# Minibinder mutations against a Nectriaceae AB hydrolase

The target is an AB hydrolase-1 domain-containing protein from Nectriaceae, and the binder is a 78-residue minibinder.

Target sequence: MIVINVGYIPPTGNFDLDTVNKVTKEAYGYGIYEYWHFFTAEDSTGIMRQNLDSVYSVAFGDPYTWLENWTSPGGMREFITEGRTQPTLSYATPEHKADFVERFGKDDGFDAPSCWYKALAFGVQNEADKLVAEEAKTVKVPVLFWGGAQDFVCRPDAARPVIDAGFLLNIKSVTREGGHWALLEKPEEFGQDVLGWLQETSLAA

Starting binder: SKLRFRPDRAYIFPFFGGGSKEVVEAFKELLKDPDKDLEDLVKDLIKFLKKAESGFFSRLSLSFRSDDGNDLTIIVNF

This is the structural model for those sequences.
Amino acid sequence: MIVINVGYIPPTGNFDLDTVNKVTKEAYGYGIYEYWHFFTAEDSTGIMRQNLDSVYSVAFGDPYTWLENWTSPGGMREFITEGRTQPTLSYATPEHKADFVERFGKDDGFDAPSCWYKALAFGVQNEADKLVAEEAKTVKVPVLFWGGAQDFVCRPDAARPVIDAGFLLNIKSVTREGGHWALLEKPEEFGQDVLGWLQETSLAA
Amino acid sequence: SKLRFRPDRAYIFPFFGGGSKEVVEAFKELLKDPDKDLEDLVKDLIKFLKKAESGFFSRLSLSFRSDDGNDLTIIVNF
Repeated sequence: MIVINVGYIPPTGNFDLDTVNKVTKEAYGYGIYEYWHFFTAEDSTGIMRQNLDSVYSVAFGDPYTWLENWTSPGGMREFITEGRTQPTLSYATPEHKADFVERFGKDDGFDAPSCWYKALAFGVQNEADKLVAEEAKTVKVPVLFWGGAQDFVCRPDAARPVIDAGFLLNIKSVTREGGHWALLEKPEEFGQDVLGWLQETSLAA
Repeated sequence: SKLRFRPDRAYIFPFFGGGSKEVVEAFKELLKDPDKDLEDLVKDLIKFLKKAESGFFSRLSLSFRSDDGNDLTIIVNF
């Protein structure tokens, strides 16, 4: 199993957004999911639809801008509502932006993408996760985690509590320089790491 | 050892508001030859993931079966 950016999240049925932000604030100095408060607000999909250039640049800008705009209380709402823009990384070509606009440029373009965050934040996913048998929560197959060192929302070190709790029996973690979109920054390194891991795992079988 | 992975189950959450033509074509290319060798699979996977960069996919799950009966599952959150 290969997991990119987001590690394995066990279906414990106890996810709470404010708890995650409090615990991560104490551990790291910021709440990793502070931007979820914006994505789950009733007005956010309209605000994002009216400010596509702002949404694009807040997502594909320098990884360190995520500390102010994604992981600070109200930071994303302020950036997008004010229609701010910022420089984007080299993978963010005019073609890449045209694809983004084609996907999200419809009047309801952010309605369905936000539902994933709402399902978790409002407890809907927790009720489904409580139905998972305890023995099914442990991943027994070989896992590769691949992530960016400057991913401040999907931190590579978030796997440690999950491993220590016994939910991941066989994991290799690879961390490369880059943000949340480290695959777009380092596609050749991603390919070499995945190919090397697949060859290593097949030889072990 | 030459592992060949073929699509046993491929599954994408659809883009609400329509997927881009380039994402749809990259997805079709990834599935075009179910008997790809491992190097070609990784190359085509990179092409697909480069096109699927929206950050609002809740989950991407791709499942492939090797010649020795092992499953490869790839999970990406955007």

The binder's last strand pairs with the target's first strand through Ile2 and Ile4. Its second helix lies against target Leu183, Phe190 and Leu195, while its loops reach target Phe104 and Ala112.

All structures and changes in binding described here come from computation, with no measurement to confirm them. Each design is made from, and compared with, the best so far, called the working design. Mutations always refer to the binder.

## 1. K51R

Binder Lys51, in the second helix, makes a backbone hydrogen bond to target Arg103. What does arginine do here?

Prediction: Binding is about unchanged, so Lys51 stays. Arginine keeps that bond and adds a salt bridge to target Asp99, with no evident benefit.

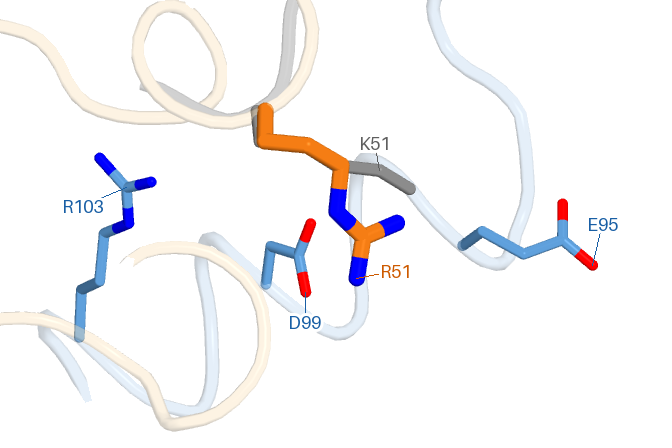
K51R near target Glu95, Asp99 and Arg103, with the old side chain gray, the new one orange and the target's residues blue. Here and below, any dashes link polar atoms that lie close in one sampled model; some don't hold up in repeat predictions, and the text doesn't count them.

## 2. K21R and F56Y

Binder Lys21, in the first helix, has no steady target contact, while loop residue Phe56 packs against target Phe39 and Phe104. How do these conservative mutations fare?

Prediction: The design scores about level, and neither is kept. Arg21 grazes target Glu102, and Tyr56 holds target Phe104 but loses Phe39.

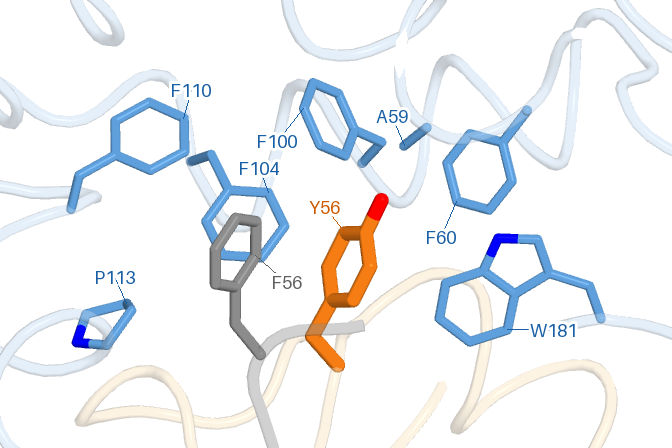
F56Y among target Ala59, Phe60, Phe100, Phe104, Phe110, Pro113 and Trp181.

## 3. V23L

Binder Val23, in the first helix, only brushes target Arg103. Does a longer side chain matter?

Prediction: Leucine is predicted to boost binding, and this becomes the working design. Leu23 has no steady target contact, so the contacts leave the gain unexplained.

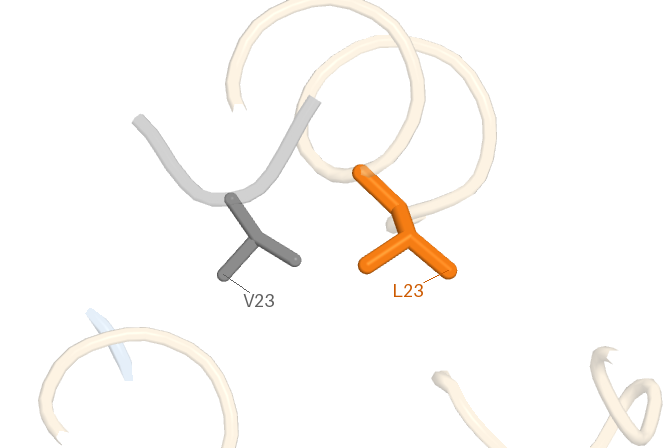
V23L, with the old binder laid onto the new pose and no target residue close enough to draw.

## 4. T73P

Binder Thr73, in the last strand, shares a backbone hydrogen bond with target Ile2. What follows from proline?

Prediction: It scores below the working design and is dropped. The bond moves to target Met1, and binder Leu72 loses target Ile2. Proline has a rigid ring and no amide hydrogen, which probably suits strand pairing poorly.

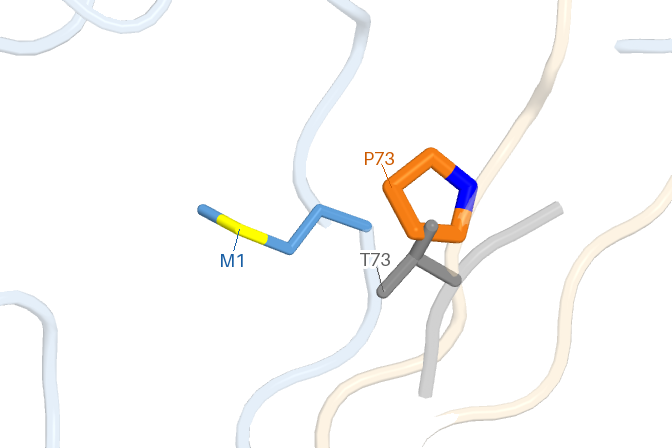
T73P beside target Met1.

## 5. V42Q and V76L

Binder Val42 rests on target Gly191 and Leu195, and Val76 on target Ile4. What happens when both grow?

Prediction: The pair is predicted to diminish binding sharply and is discarded. No reliable pose emerges. A polar glutamine on a hydrophobic patch or a crowded leucine could be responsible.

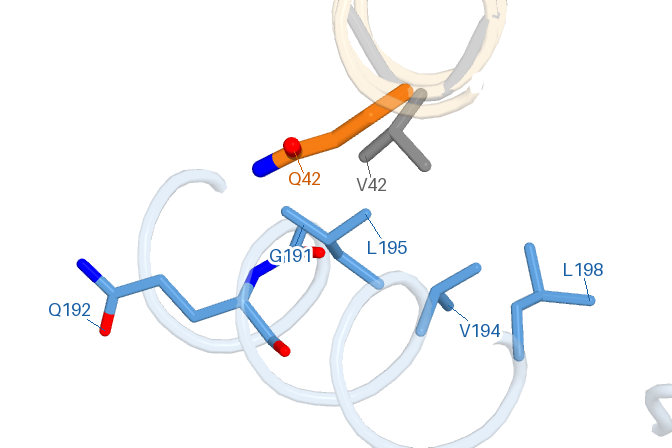
V42Q near target Gly191, Gln192, Val194, Leu195 and Leu198.

## 6. G17Y and G55Q

Binder loop residues Gly17 and Gly55 both graze target Arg103, and Gly55 also grazes Phe104. What do side chains change?

Prediction: The design scores lower, so both glycines remain. Tyr17 still only grazes target Arg103. Gln55 packs against it, but binder Lys51 and Ala52 lose their backbone bonds to that arginine. One or both loops may need glycine's small size or flexibility.

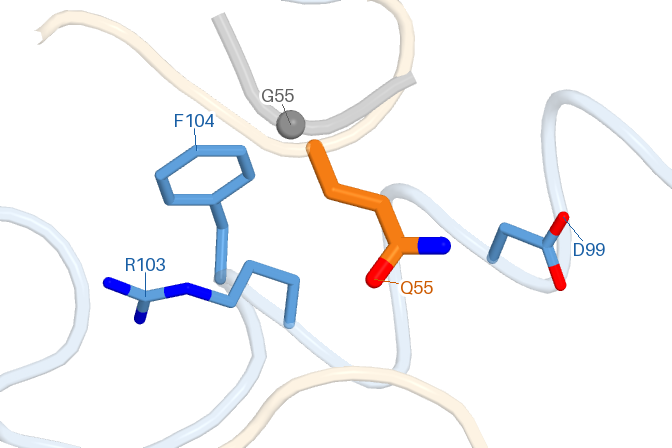
G55Q near target Asp99, Arg103 and Phe104.

## 7. L72I

Binder Leu72, in the last strand, contacts target Ile2, Leu198 and Leu203. How does its isomer compare?

Prediction: Isoleucine is predicted to diminish binding and is not kept. It holds the leucines but loses target Ile2, and binder Asn77 loses backbone bonds to target Ile4 and Asn5. Branching nearer the backbone may disturb the strand's fit.

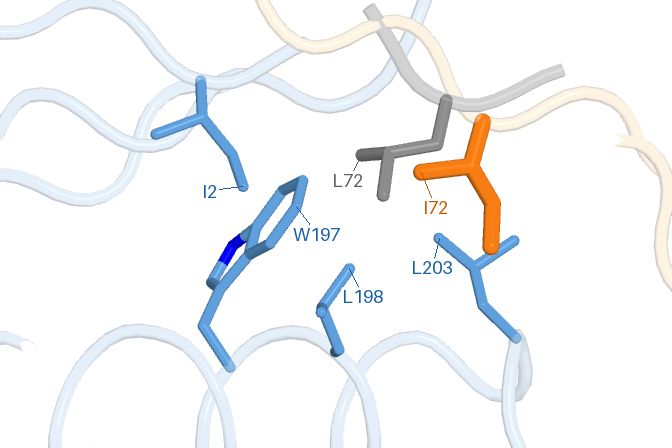
L72I among target Ile2, Trp197, Leu198 and Leu203.

## 8. G17S, E39Q and F57Y

Binder Gly17 skims target Arg103, and Glu39 rests on target Leu195. Phe57, in the third strand, sits among target Phe39, Phe104, Phe110, Pro113 and Tyr117. What do these mutations do together?

Prediction: They score below the working design and are set aside. Ser17 has no steady contact, Gln39 keeps target Leu195, and Tyr57 loses target Phe104 and Phe110. A hydroxyl may suit this hydrophobic pocket poorly, though its effect is not isolated.

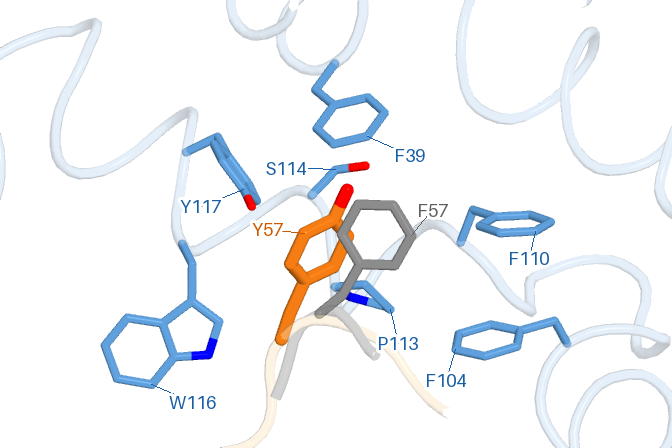
F57Y among target Phe39, Phe104, Phe110, Pro113, Ser114, Trp116 and Tyr117.

## 9. E39A, K51E and L72I

Binder Glu39 touches target Leu195, Lys51 bonds through its backbone to target Arg103, and Leu72 meets target Ile2, Leu198 and Leu203. How does this combination fare?

Prediction: It scores far lower, yields no dependable pose and is discarded. L72I is already unfavorable alone, and Glu51 may add repulsion from target Glu95 and Asp99.

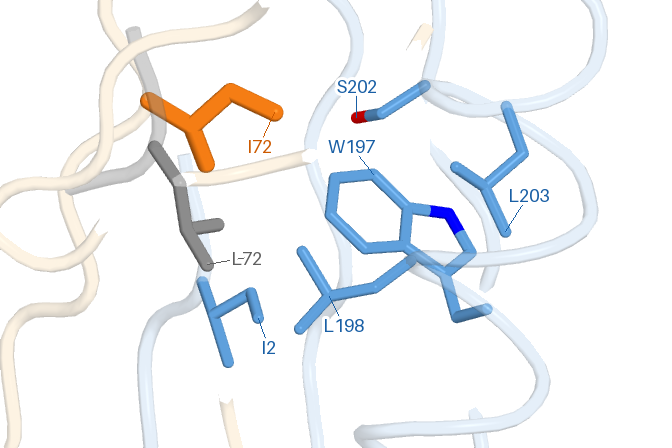
L72I near target Ile2, Trp197, Leu198, Ser202 and Leu203.

## 10. F56P, F57M and N77D

In the working design, binder Phe56 contacts target Val55, Ala59, Phe60, Phe100 and Trp181, while Phe57 occupies the pocket by target Phe39 and Tyr117. Binder Asn77 hydrogen-bonds to target Ile4, Asn5 and Val6. What comes of replacing all three?

Prediction: Together they are predicted to boost binding, giving a new working design. Pro56 touches only target Phe104. Met57 stays in the pocket, trading target Phe104 for Ser114. Asp77 keeps the bond to target Asn5 and packs on Val6. Flexible methionine may fit the pocket better, but no mutation can be credited individually.

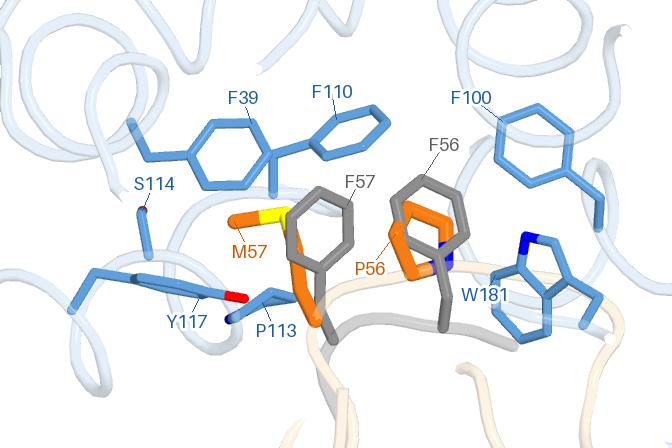
F57M and F56P among target Phe39, Phe100, Phe110, Pro113, Ser114, Tyr117 and Trp181.

## 11. E53D, D77H and F78W

Binder Glu53 bonds to target His96 and packs on Trp181 and Leu184. Binder Asp77 meets target Asn5 and Val6, and Phe78 lies on target Trp181. What do a shorter acid and bulkier terminal residues bring?

Prediction: The design falls far below the working design and is dropped. Asp53 keeps the old contacts, His77 loses the bond to target Asn5, and Trp78 adds a backbone bond to target Tyr117. The strand's end may be overcrowded.

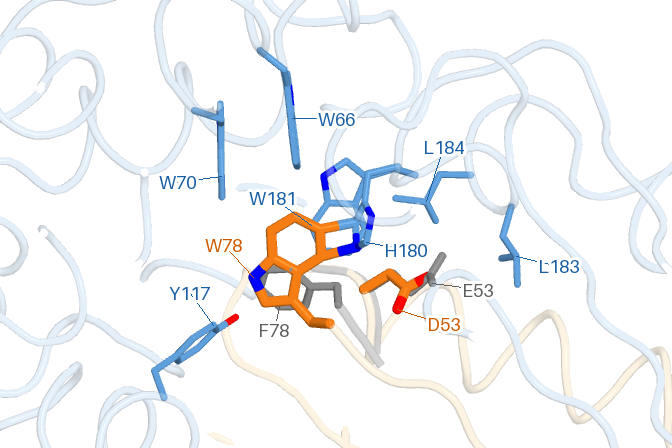
E53D and F78W near target Trp66, Trp70, Tyr117, His180, Trp181, Leu183 and Leu184.

## 12. G18H

Binder Gly18, in a loop, lightly touches target Lys106. What does histidine do?

Prediction: It is predicted to diminish binding, so glycine stays. His18 packs on target Lys106 and bonds to the backbone of Arg103, but the pose shifts. Binder Phe13 loses target Trp116, and Pro14 loses target Ala112 and Pro113, which probably outweighs the local gains.

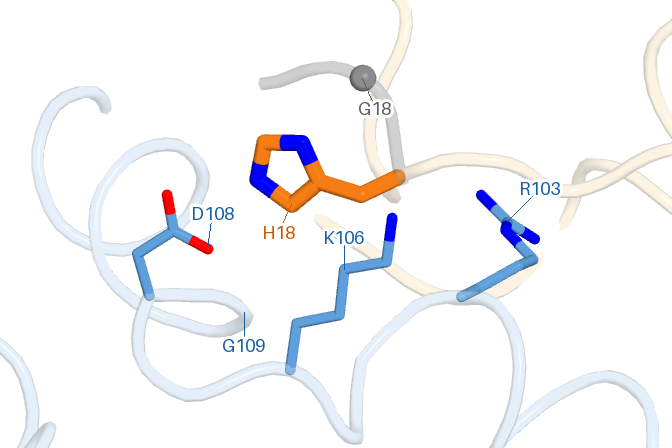
G18H near target Arg103, Lys106, Asp108 and Gly109.

## 13. S54T and T73P

Binder loop residue Ser54 lies against target His96 and Asp99, and Thr73 pairs with target Ile2. How do these mutations combine?

Prediction: The pair scores lower and is not kept. Thr54 adds a hydrogen bond to target Arg103, and Pro73 retains a bond to target Ile2, but binder Phe13 loses target Trp116. Proline, unfavorable alone, is the likelier cause.

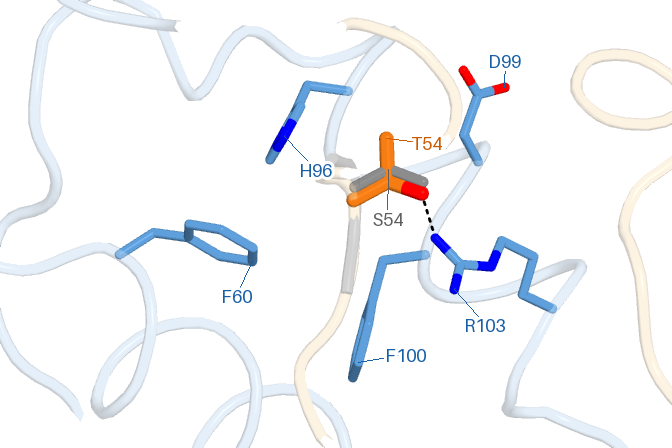
S54T near target Phe60, His96, Asp99, Phe100 and Arg103.

## 14. P56F

Binder Pro56 touches target Phe104. What happens when the original phenylalanine returns?

Prediction: Binding barely changes, and Pro56 stays. Phe56 reaches target Val55, Trp70, Phe100, Phe104, Phe110 and Trp181 without a clear advantage. This suggests that the gain in design 10 comes from F57M, N77D or both.

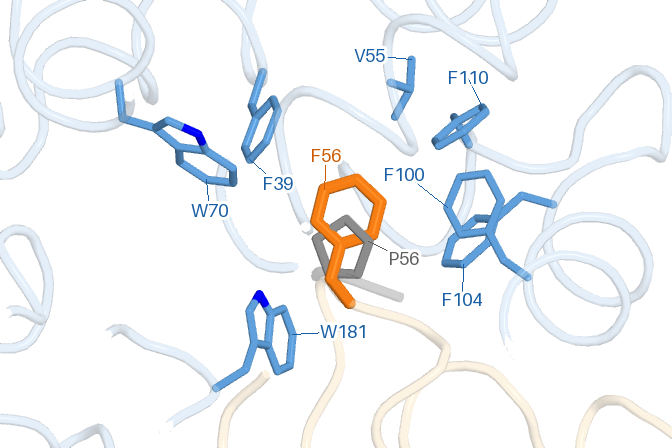
P56F among target Phe39, Val55, Trp70, Phe100, Phe104, Phe110 and Trp181.

## 15. L45F

Binder Leu45, in the second helix, packs against target Phe190. How does an aromatic ring compare?

Prediction: Phenylalanine is predicted to diminish binding greatly and is dropped. It keeps target Phe190 and reaches Ile4, but binder Val42 loses target Leu195. The ring may wedge the helix out of its seat.

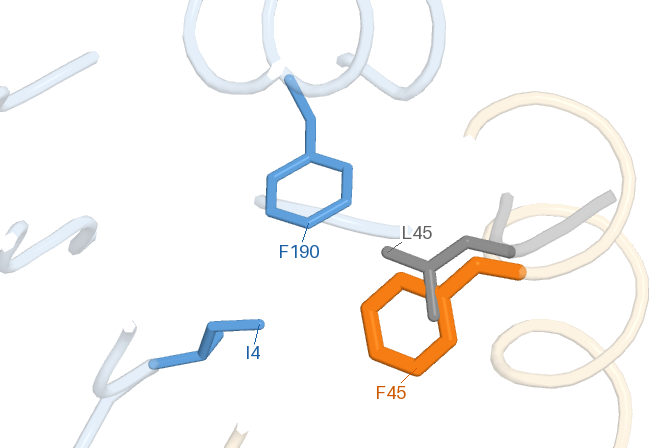
L45F beside target Ile4 and Phe190.

## 16. G19A, E39D and K50Q

Binder Gly19 grazes target Glu102, Glu39 rests on target Leu195, and Lys50 lies across target Leu184 and Pro187. What do these substitutions change?

Prediction: The design scores below the working design and is set aside. Ala19 has no steady contact, Asp39 only skims target Leu195, and Gln50 loses target Pro187. The pose shifts, and binder Phe13 and Pro14 lose their partners. Shorter side chains at 39 and 50 may offer too little packing surface.

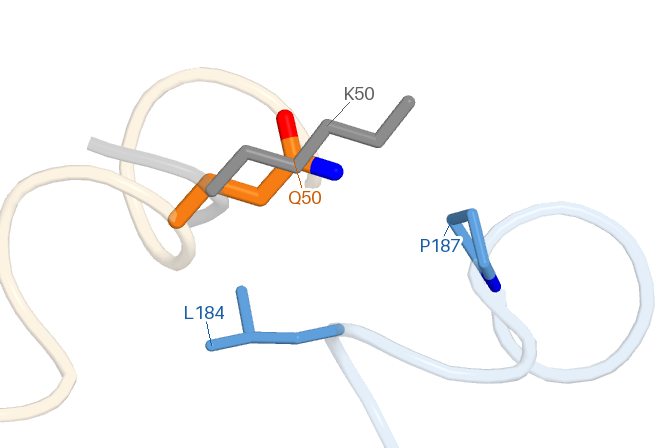
K50Q beside target Leu184 and Pro187.

## 17. T73P and V76A

Binder Thr73 pairs with target Ile2, and Val76 packs on target Ile4. How does the strand respond to proline and alanine?

Prediction: The pair is predicted to diminish binding, and neither is kept. Pro73 bonds to target Met1 and Ile2, and Ala76 still touches Ile4, but binder Pro14 and Leu38 lose contacts. Proline may again strain the strand, while alanine's share is unclear.

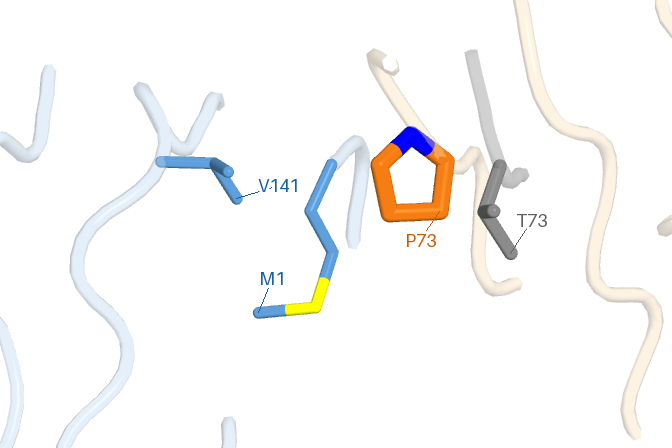
T73P near target Met1 and Val141.

## 18. E22R and F78M

Binder Glu22, in the first helix, sits near the like-charged target Glu102, and Phe78 packs on target Trp181. What do arginine and methionine do?

Prediction: The design scores higher and becomes the working design. Arg22 forms salt bridges with target Asp99 and Glu102 and packs on Ala98, while Met78 keeps target Trp181. Binder Leu23 now reaches target Arg103. Turning repulsion into attraction is a plausible cause, although neither mutation is tested alone.

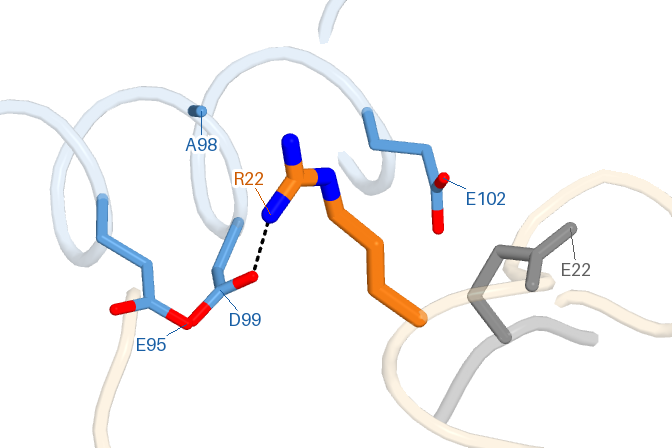
E22R near target Glu95, Ala98, Asp99 and Glu102.

## The resulting binder

Design 18 is the best overall. It carries E22R, V23L, F56P, F57M, N77D and F78M, and scores far above the start, with a confidently predicted interface.

Final binder: SKLRFRPDRAYIFPFFGGGSKRLVEAFKELLKDPDKDLEDLVKDLIKFLKKAESGPMSRLSLSFRSDDGNDLTIIVDM

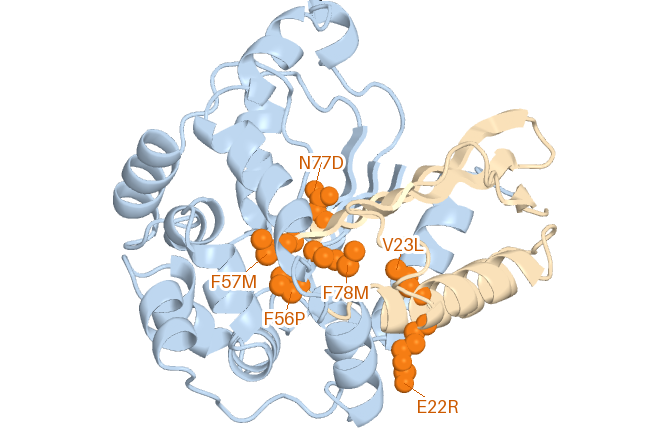
The whole final complex, with the target pale blue, the binder pale orange and side chains that differ from the start as orange spheres.

## What this target wants

The predictions favor a binder strand, positions 72 to 77, paired with the target's first strand, with leucine at 72 and no proline at 73. They also favor aliphatic residues at binder positions 38, 42, 45, 46 and 49, covering the target surface from Leu183 to Leu198, and disfavor phenylalanine at 45.

The best design places methionine at 57 in the pocket by target Phe39 and Tyr117, arginine at 22 facing target Asp99 and Glu102, aspartate at 77 and methionine at 78. Each arrives with other mutations, so these preferences are tentative. Leucine at 23 helps on its own for unclear reasons, while 51 accepts lysine or arginine and 56 accepts quite different side chains.

Finally, the predictions favor keeping the glycines at 17 to 19 and 55, although only Gly18 is tested alone, and preserving the packing of binder Phe13 and Pro14 on target Trp116, Ala112 and Pro113. Avoid added bulk that gains a local contact while loosening the rest of the interface.